Interviewer: The target is a dinitrogenase iron-molybdenum cofactor biosynthesis domain-containing protein from Arcobacteraceae.

Target sequence: MLRVVFPTNQKMSYLSVLESNFEESEYLTVLDLNGQNISDVQIIKNPHPNSAFEIVNECKQERFGVLILPENEELPLSELKKSGVSVFLTDSKKTVLDTYSDFINDKLHKLS

Starting minibinder: SKKEELIEELEELIELLVNLAVVSISNGPSKKIFSQIKKTRKKIEEIMENLGISFEEYVEYVVKFLKEYGLI

Structure prediction before any mutation:
Amino acid sequence: MLRVVFPTNQKMSYLSVLESNFEESEYLTVLDLNGQNISDVQIIKNPHPNSAFEIVNECKQERFGVLILPENEELPLSELKKSGVSVFLTDSKKTVLDTYSDFINDKLHKLS
Amino acid sequence: SKKEELIEELEELIELLVNLAVVSISNGPSKKIFSQIKKTRKKIEEIMENLGISFEEYVEYVVKFLKEYGLI
């Protein structure tokens, strides 16, 4: 099972709009993928990690496998890669649903 | 009134948008469904602009329908 994570400021599930900042968004919208199918959607409150250690630790605790962000923020890419976390870029103002479609069609730019 | 008619149309379009999103998730993305989502979103935006409906109010409508469908 792969957990794909989007920073969002709304509780609109698939229709929420991506925010630029993984650390400061109000929520994280999490898609649980089983192959090509979405098996669950979760909206969790962002714990607001404020260091590379806290970002990596959150990803390990939540078993996040993929982070998708609209901008190249300063993430600890080496540490995330070592922990099995991939980071992708997308366009701002897109919804979770639009971004997920781009992700499964290999249209997103991989940073790590 | 005209305003009331537009609000009813807005609610119907938002409910349709939620349904299209659910279908897209269940069946996987398709060009046909995404085209319908785009058209529906554009109509929603036009009505919201005409009525001065805020993004926050839009979020409240979407959340209402998501809860009705048991999606959140």

Designer: Every structure and outcome here is a computed prediction, and no binding has been measured.

Interviewer: What does I25V/R41L do to the binder?

Designer: It is predicted to be very harmful. In the starting design, our first template, Ile25 in helix 1 rests against the target's Tyr14, Ile38 and Leu97, while Arg41 in helix 2 forms a salt bridge with target Asp98. Valine is smaller, leucine cannot pair with a charge, and no reliable complex emerges. Either mutation could be responsible.

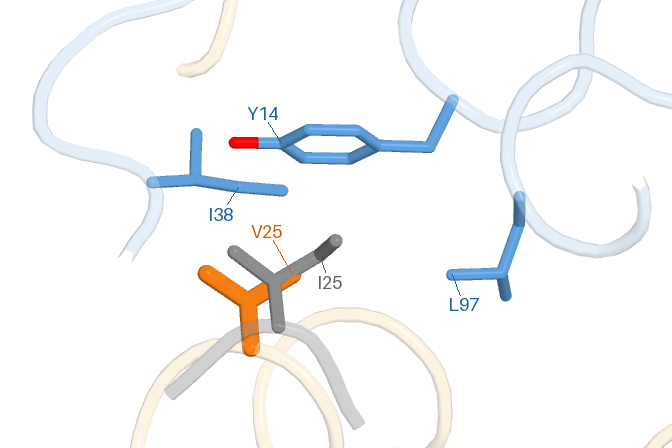
I25V overlaid on the template's pose near Tyr14, Ile38 and Leu97, with the old side chain gray, the new one orange and target residues blue. Only one of the repeated predictions is pictured each time, with dashes for its possible hydrogen bonds; a bond that most other predictions lack is treated as absent in the text.

Interviewer: How about F34Y/V62M?

Designer: That variant is predicted to bind far more weakly. Phe34 in helix 2 lies against target Leu97 and Ser101, and Val62 in helix 3 against target Met12. An added hydroxyl or a longer chain might crowd these spots, but the placement becomes too uncertain to tell.

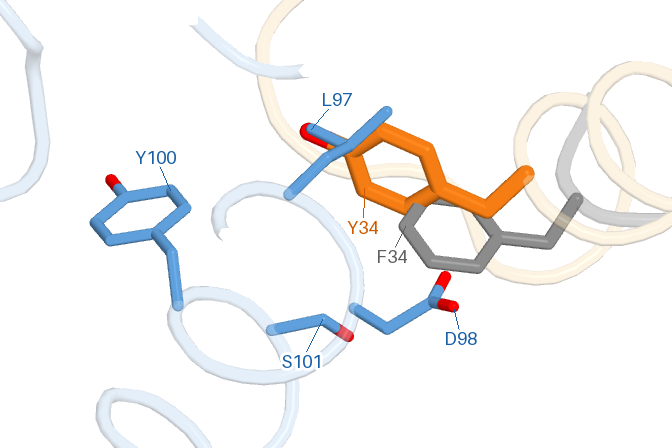
F34Y overlaid on the template's pose near target Leu97, Asp98, Tyr100 and Ser101.

Interviewer: And L17Y/I25V?

Designer: The pair is predicted to be highly advantageous and becomes the template. Tyr17 in helix 1 keeps leucine's contact with target Leu15, and Val25 retains target Tyr14 and Ile38 but releases Leu97. Elsewhere, binder Val62 gains target Leu15, while binder Ser24 and Val59 lose target Leu97 and Gln10, respectively. The binder may settle more snugly around Leu15, though neither mutation can claim the credit alone. Valine at 25 can evidently fit, which casts suspicion on R41L in the first round.

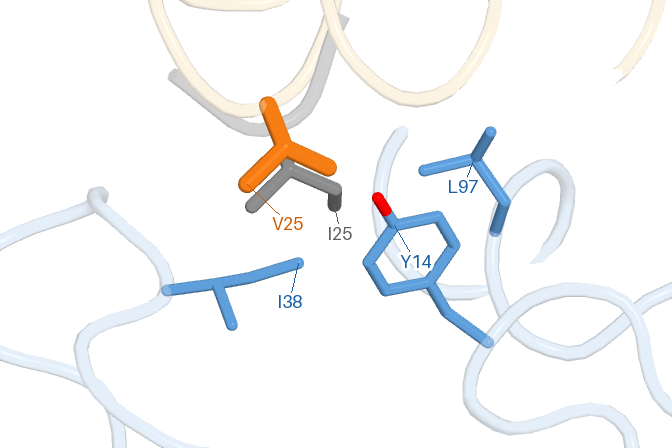
I25V beside target Tyr14, Ile38 and Leu97.

Interviewer: What happens with V62L/I72A?

Designer: The prediction is severely damaging, with no dependable binding mode. Val62 sits against target Met12 and Leu15, and the binder's terminal Ile72 only grazes target Lys11 and Ser13. Extra bulk at one site and lost bulk at the other are both possible causes.

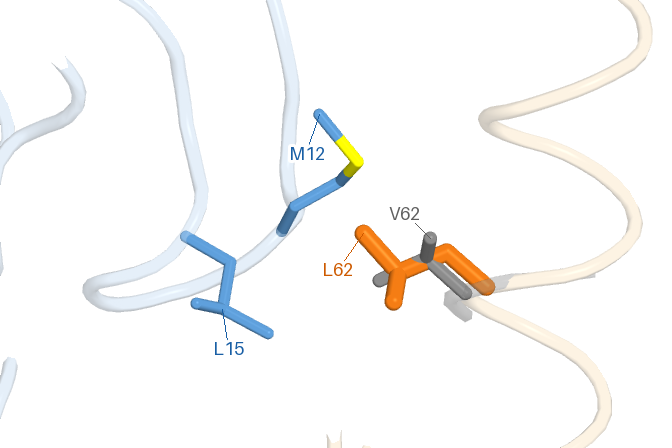
V62L overlaid on the template's pose near target Met12 and Leu15.

Interviewer: Where does A21W/Y58F lead?

Designer: To much weaker predicted binding. Ala21 in helix 1 tucks against target Tyr14 and Leu15, where tryptophan may simply not fit. Tyr58 in helix 3 contacts target Met12 and loses its hydroxyl. The variant's position is unresolved, so crowding remains a guess.

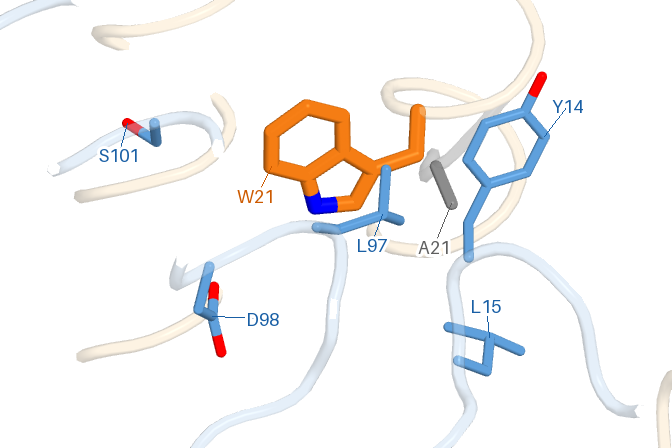
A21W with target Tyr14, Leu15, Leu97, Asp98 and Ser101.

Interviewer: What about R41L/V59L?

Designer: This is predicted to be very harmful, leaving no credible docking. Leucine at 41 gives up the salt bridge to target Asp98, while leucine at 59 enlarges a helix 3 side chain touching target Met12. Both variants containing R41L fare badly, suggesting that the charge matters, although each carries another mutation.

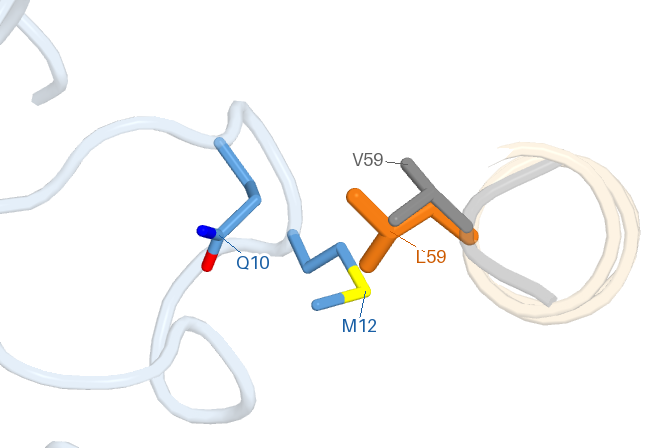
V59L overlaid on the template's pose near target Gln10 and Met12.

Interviewer: How does Y17F/V18R fare?

Designer: It is predicted to bind far more weakly. Tyr17 leans on target Leu15, which neighboring Val18 just brushes. Losing the hydroxyl could matter, as could putting a charge near that nonpolar residue. Without a settled complex, I cannot separate them.

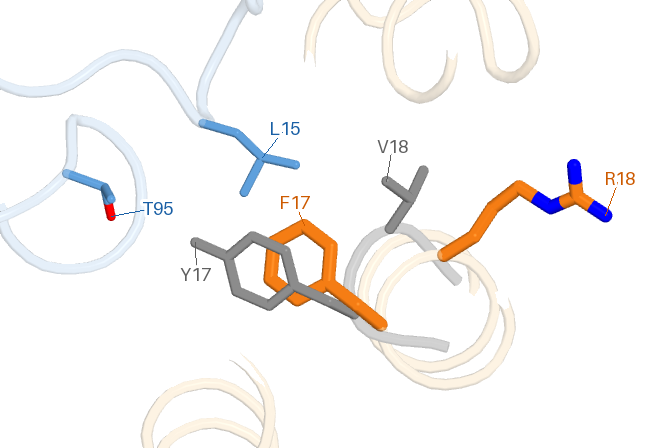
Y17F/V18R overlaid on the template's pose near target Leu15 and Thr95.

Interviewer: And F34Q on its own?

Designer: That is predicted to be heavily damaging. The ring that covers target Leu97 and Ser101 gives way to a flexible polar amide, and the binder no longer docks convincingly. I infer that this patch needs nonpolar cover.

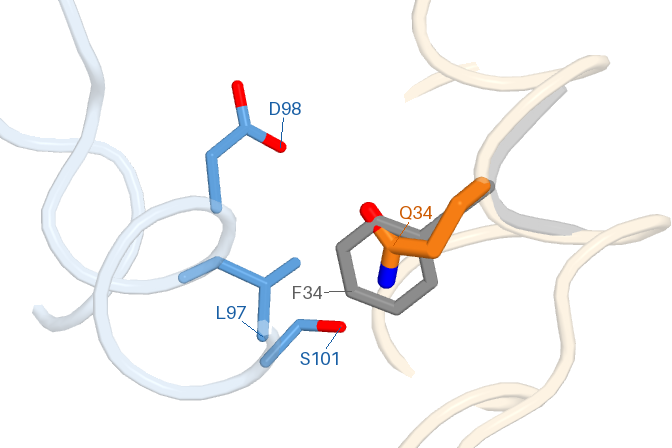
F34Q overlaid on the template's pose near target Leu97, Asp98 and Ser101.

Interviewer: What does F55T do?

Designer: Binding is predicted to be much weaker. In the template, Phe55 in helix 3 touches target Gln10 and Val17. Threonine is probably too short and polar to replace that broad surface, and no clear arrangement survives.

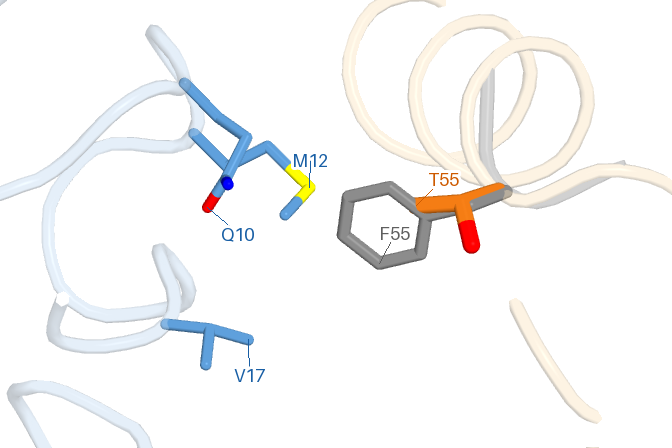
F55T overlaid on the template's pose near target Gln10, Met12 and Val17.

Interviewer: What comes of F34L/L66I?

Designer: It is predicted to be strongly harmful, with the placement again in doubt. Leucine keeps position 34 hydrophobic but lacks the flat ring facing target Leu97 and Ser101. Isoleucine shifts the branching of Leu66, a helix 3 contact for target Met12. Every replacement of Phe34 so far is consistent with a need for its particular shape, though only F34Q isolates the position.

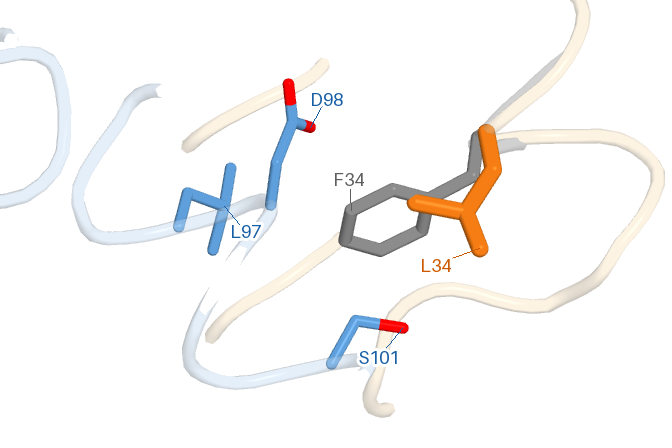
F34L overlaid on the template's pose near target Leu97, Asp98 and Ser101.

Interviewer: How about A21E/L71R?

Designer: The prediction is far weaker binding, without a trustworthy complex. Ala21 nestles by target Tyr14 and Leu15, and Leu71 in the binder's tail skims Tyr14. Both mutations bring charge to a largely nonpolar patch. Like tryptophan, glutamate may also be too big for position 21.

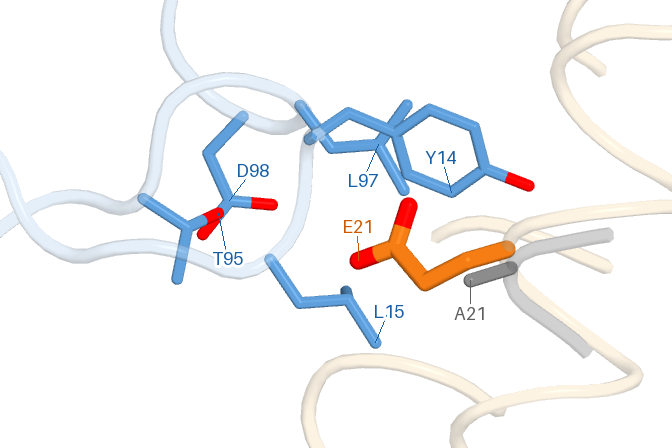
A21E overlaid on the template's pose near target Tyr14, Leu15, Thr95, Leu97 and Asp98.

Interviewer: And P29E?

Designer: It is predicted to be harmless, but brings no gain, so the template stays. Pro29, in the loop after helix 1, touches target Ile104, whereas glutamate makes no lasting contact. That interaction seems dispensable.

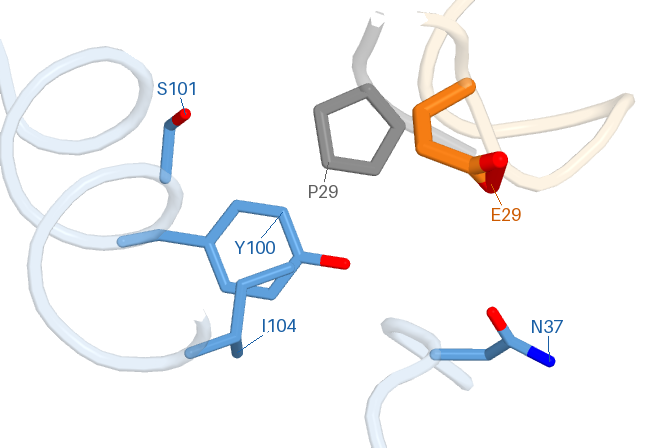
P29E with target Asn37, Tyr100, Ser101 and Ile104.

Interviewer: What is the effect of V25S?

Designer: It is predicted to bind more weakly. Like valine, serine touches target Tyr14 and Ile38, and it adds a hydrogen bond to Tyr14 and a backbone-to-backbone one with Ile38. The backbone of binder Gly28 also hydrogen-bonds to target Asn37, and binder Pro29 reaches target Ser101. These gains do not explain the decline. Perhaps they fail to repay the lost hydrophobic surface and the cost of stripping water from a hydroxyl.

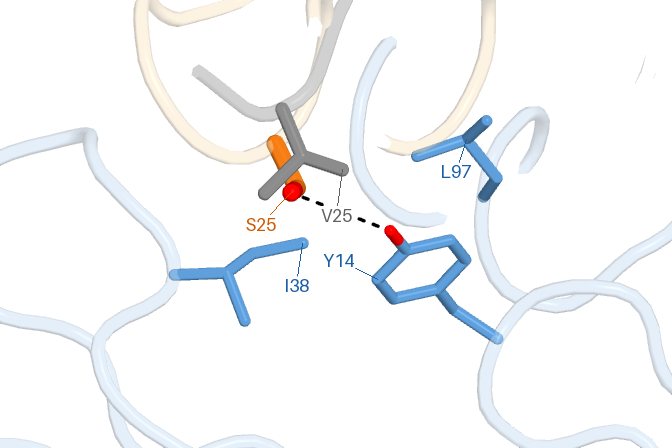
V25S beside target Tyr14, Ile38 and Leu97.

Interviewer: What about I37M?

Designer: This one is predicted to be severely damaging, and the docking turns unreliable. Ile37 in helix 2 hardly reaches target Leu97, so its contacts offer little explanation. It may support the binder's own packing.

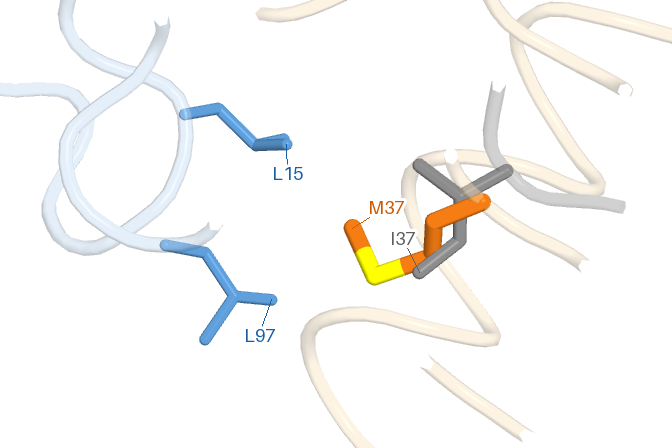
I37M with target Leu15 and Leu97.

Interviewer: How does L71V turn out?

Designer: It is predicted to be helpful and joins the template. Where leucine only skims target Tyr14, valine packs against it. The shorter side chain may let the tail lie closer to the ring.

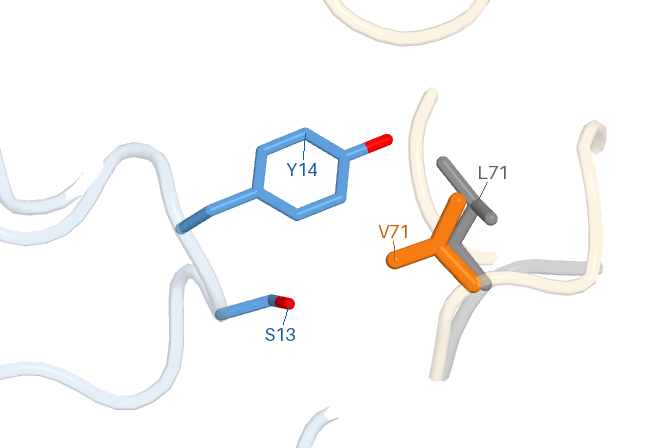
L71V beside target Ser13 and Tyr14.

Interviewer: And R41K/V62L?

Designer: The pair is predicted to be tolerated, with no real change, and is not carried forward. Lys41 preserves the salt bridge to target Asp98. Leu62 keeps target Met12 but loses Leu15, and binder Val63 and Ile72 pick up Met12 as Tyr58 lets go. So leucine can fit at 62, and the earlier V62L/I72A result may reflect I72A or the different template.

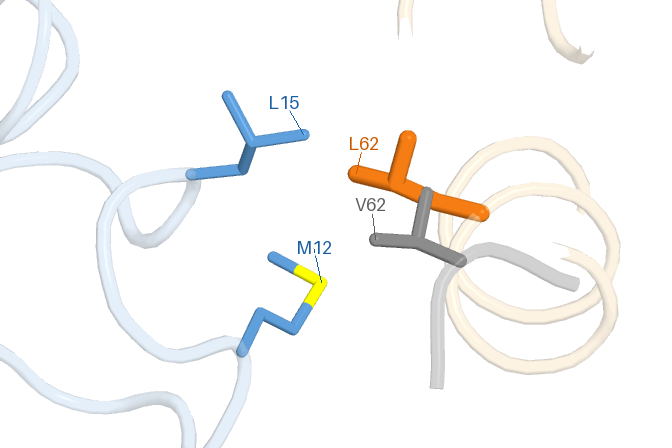
V62L beside target Met12 and Leu15.

Interviewer: Which design comes out best overall?

Designer: The one carrying L17Y/I25V/L71V. It is predicted to bind far more tightly than the start, with a confidently modelled interface.

Its sequence: SKKEELIEELEELIELYVNLAVVSVSNGPSKKIFSQIKKTRKKIEEIMENLGISFEEYVEYVVKFLKEYGVI

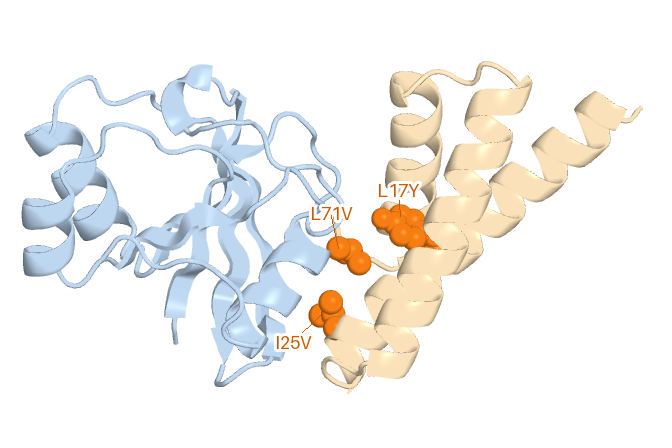
The final complex, with the target pale blue, the binder pale orange and side chains that differ from the start as orange spheres.

Interviewer: What does this target want from a binder?

Designer: The predictions favor close nonpolar packing around the target's Met12, Tyr14 and Leu15. On the binder, that means Tyr17 against Leu15, a small Ala21, compact valines at 25 and 71 against Tyr14, and Tyr58, Val59, Val62 and Leu66 around Met12. They also favor Phe34 over target Leu97 and Ser101, Phe55 by target Gln10, and arginine or lysine at 41 facing target Asp98. Binder position 29 looks more forgiving.

They disfavor polar replacements at 25, 34 and 55, even when hydrogen bonds appear, and methionine at 37. Bulk or charge at 21 and a neutral residue at 41 also look best avoided, though that evidence comes only from paired mutations.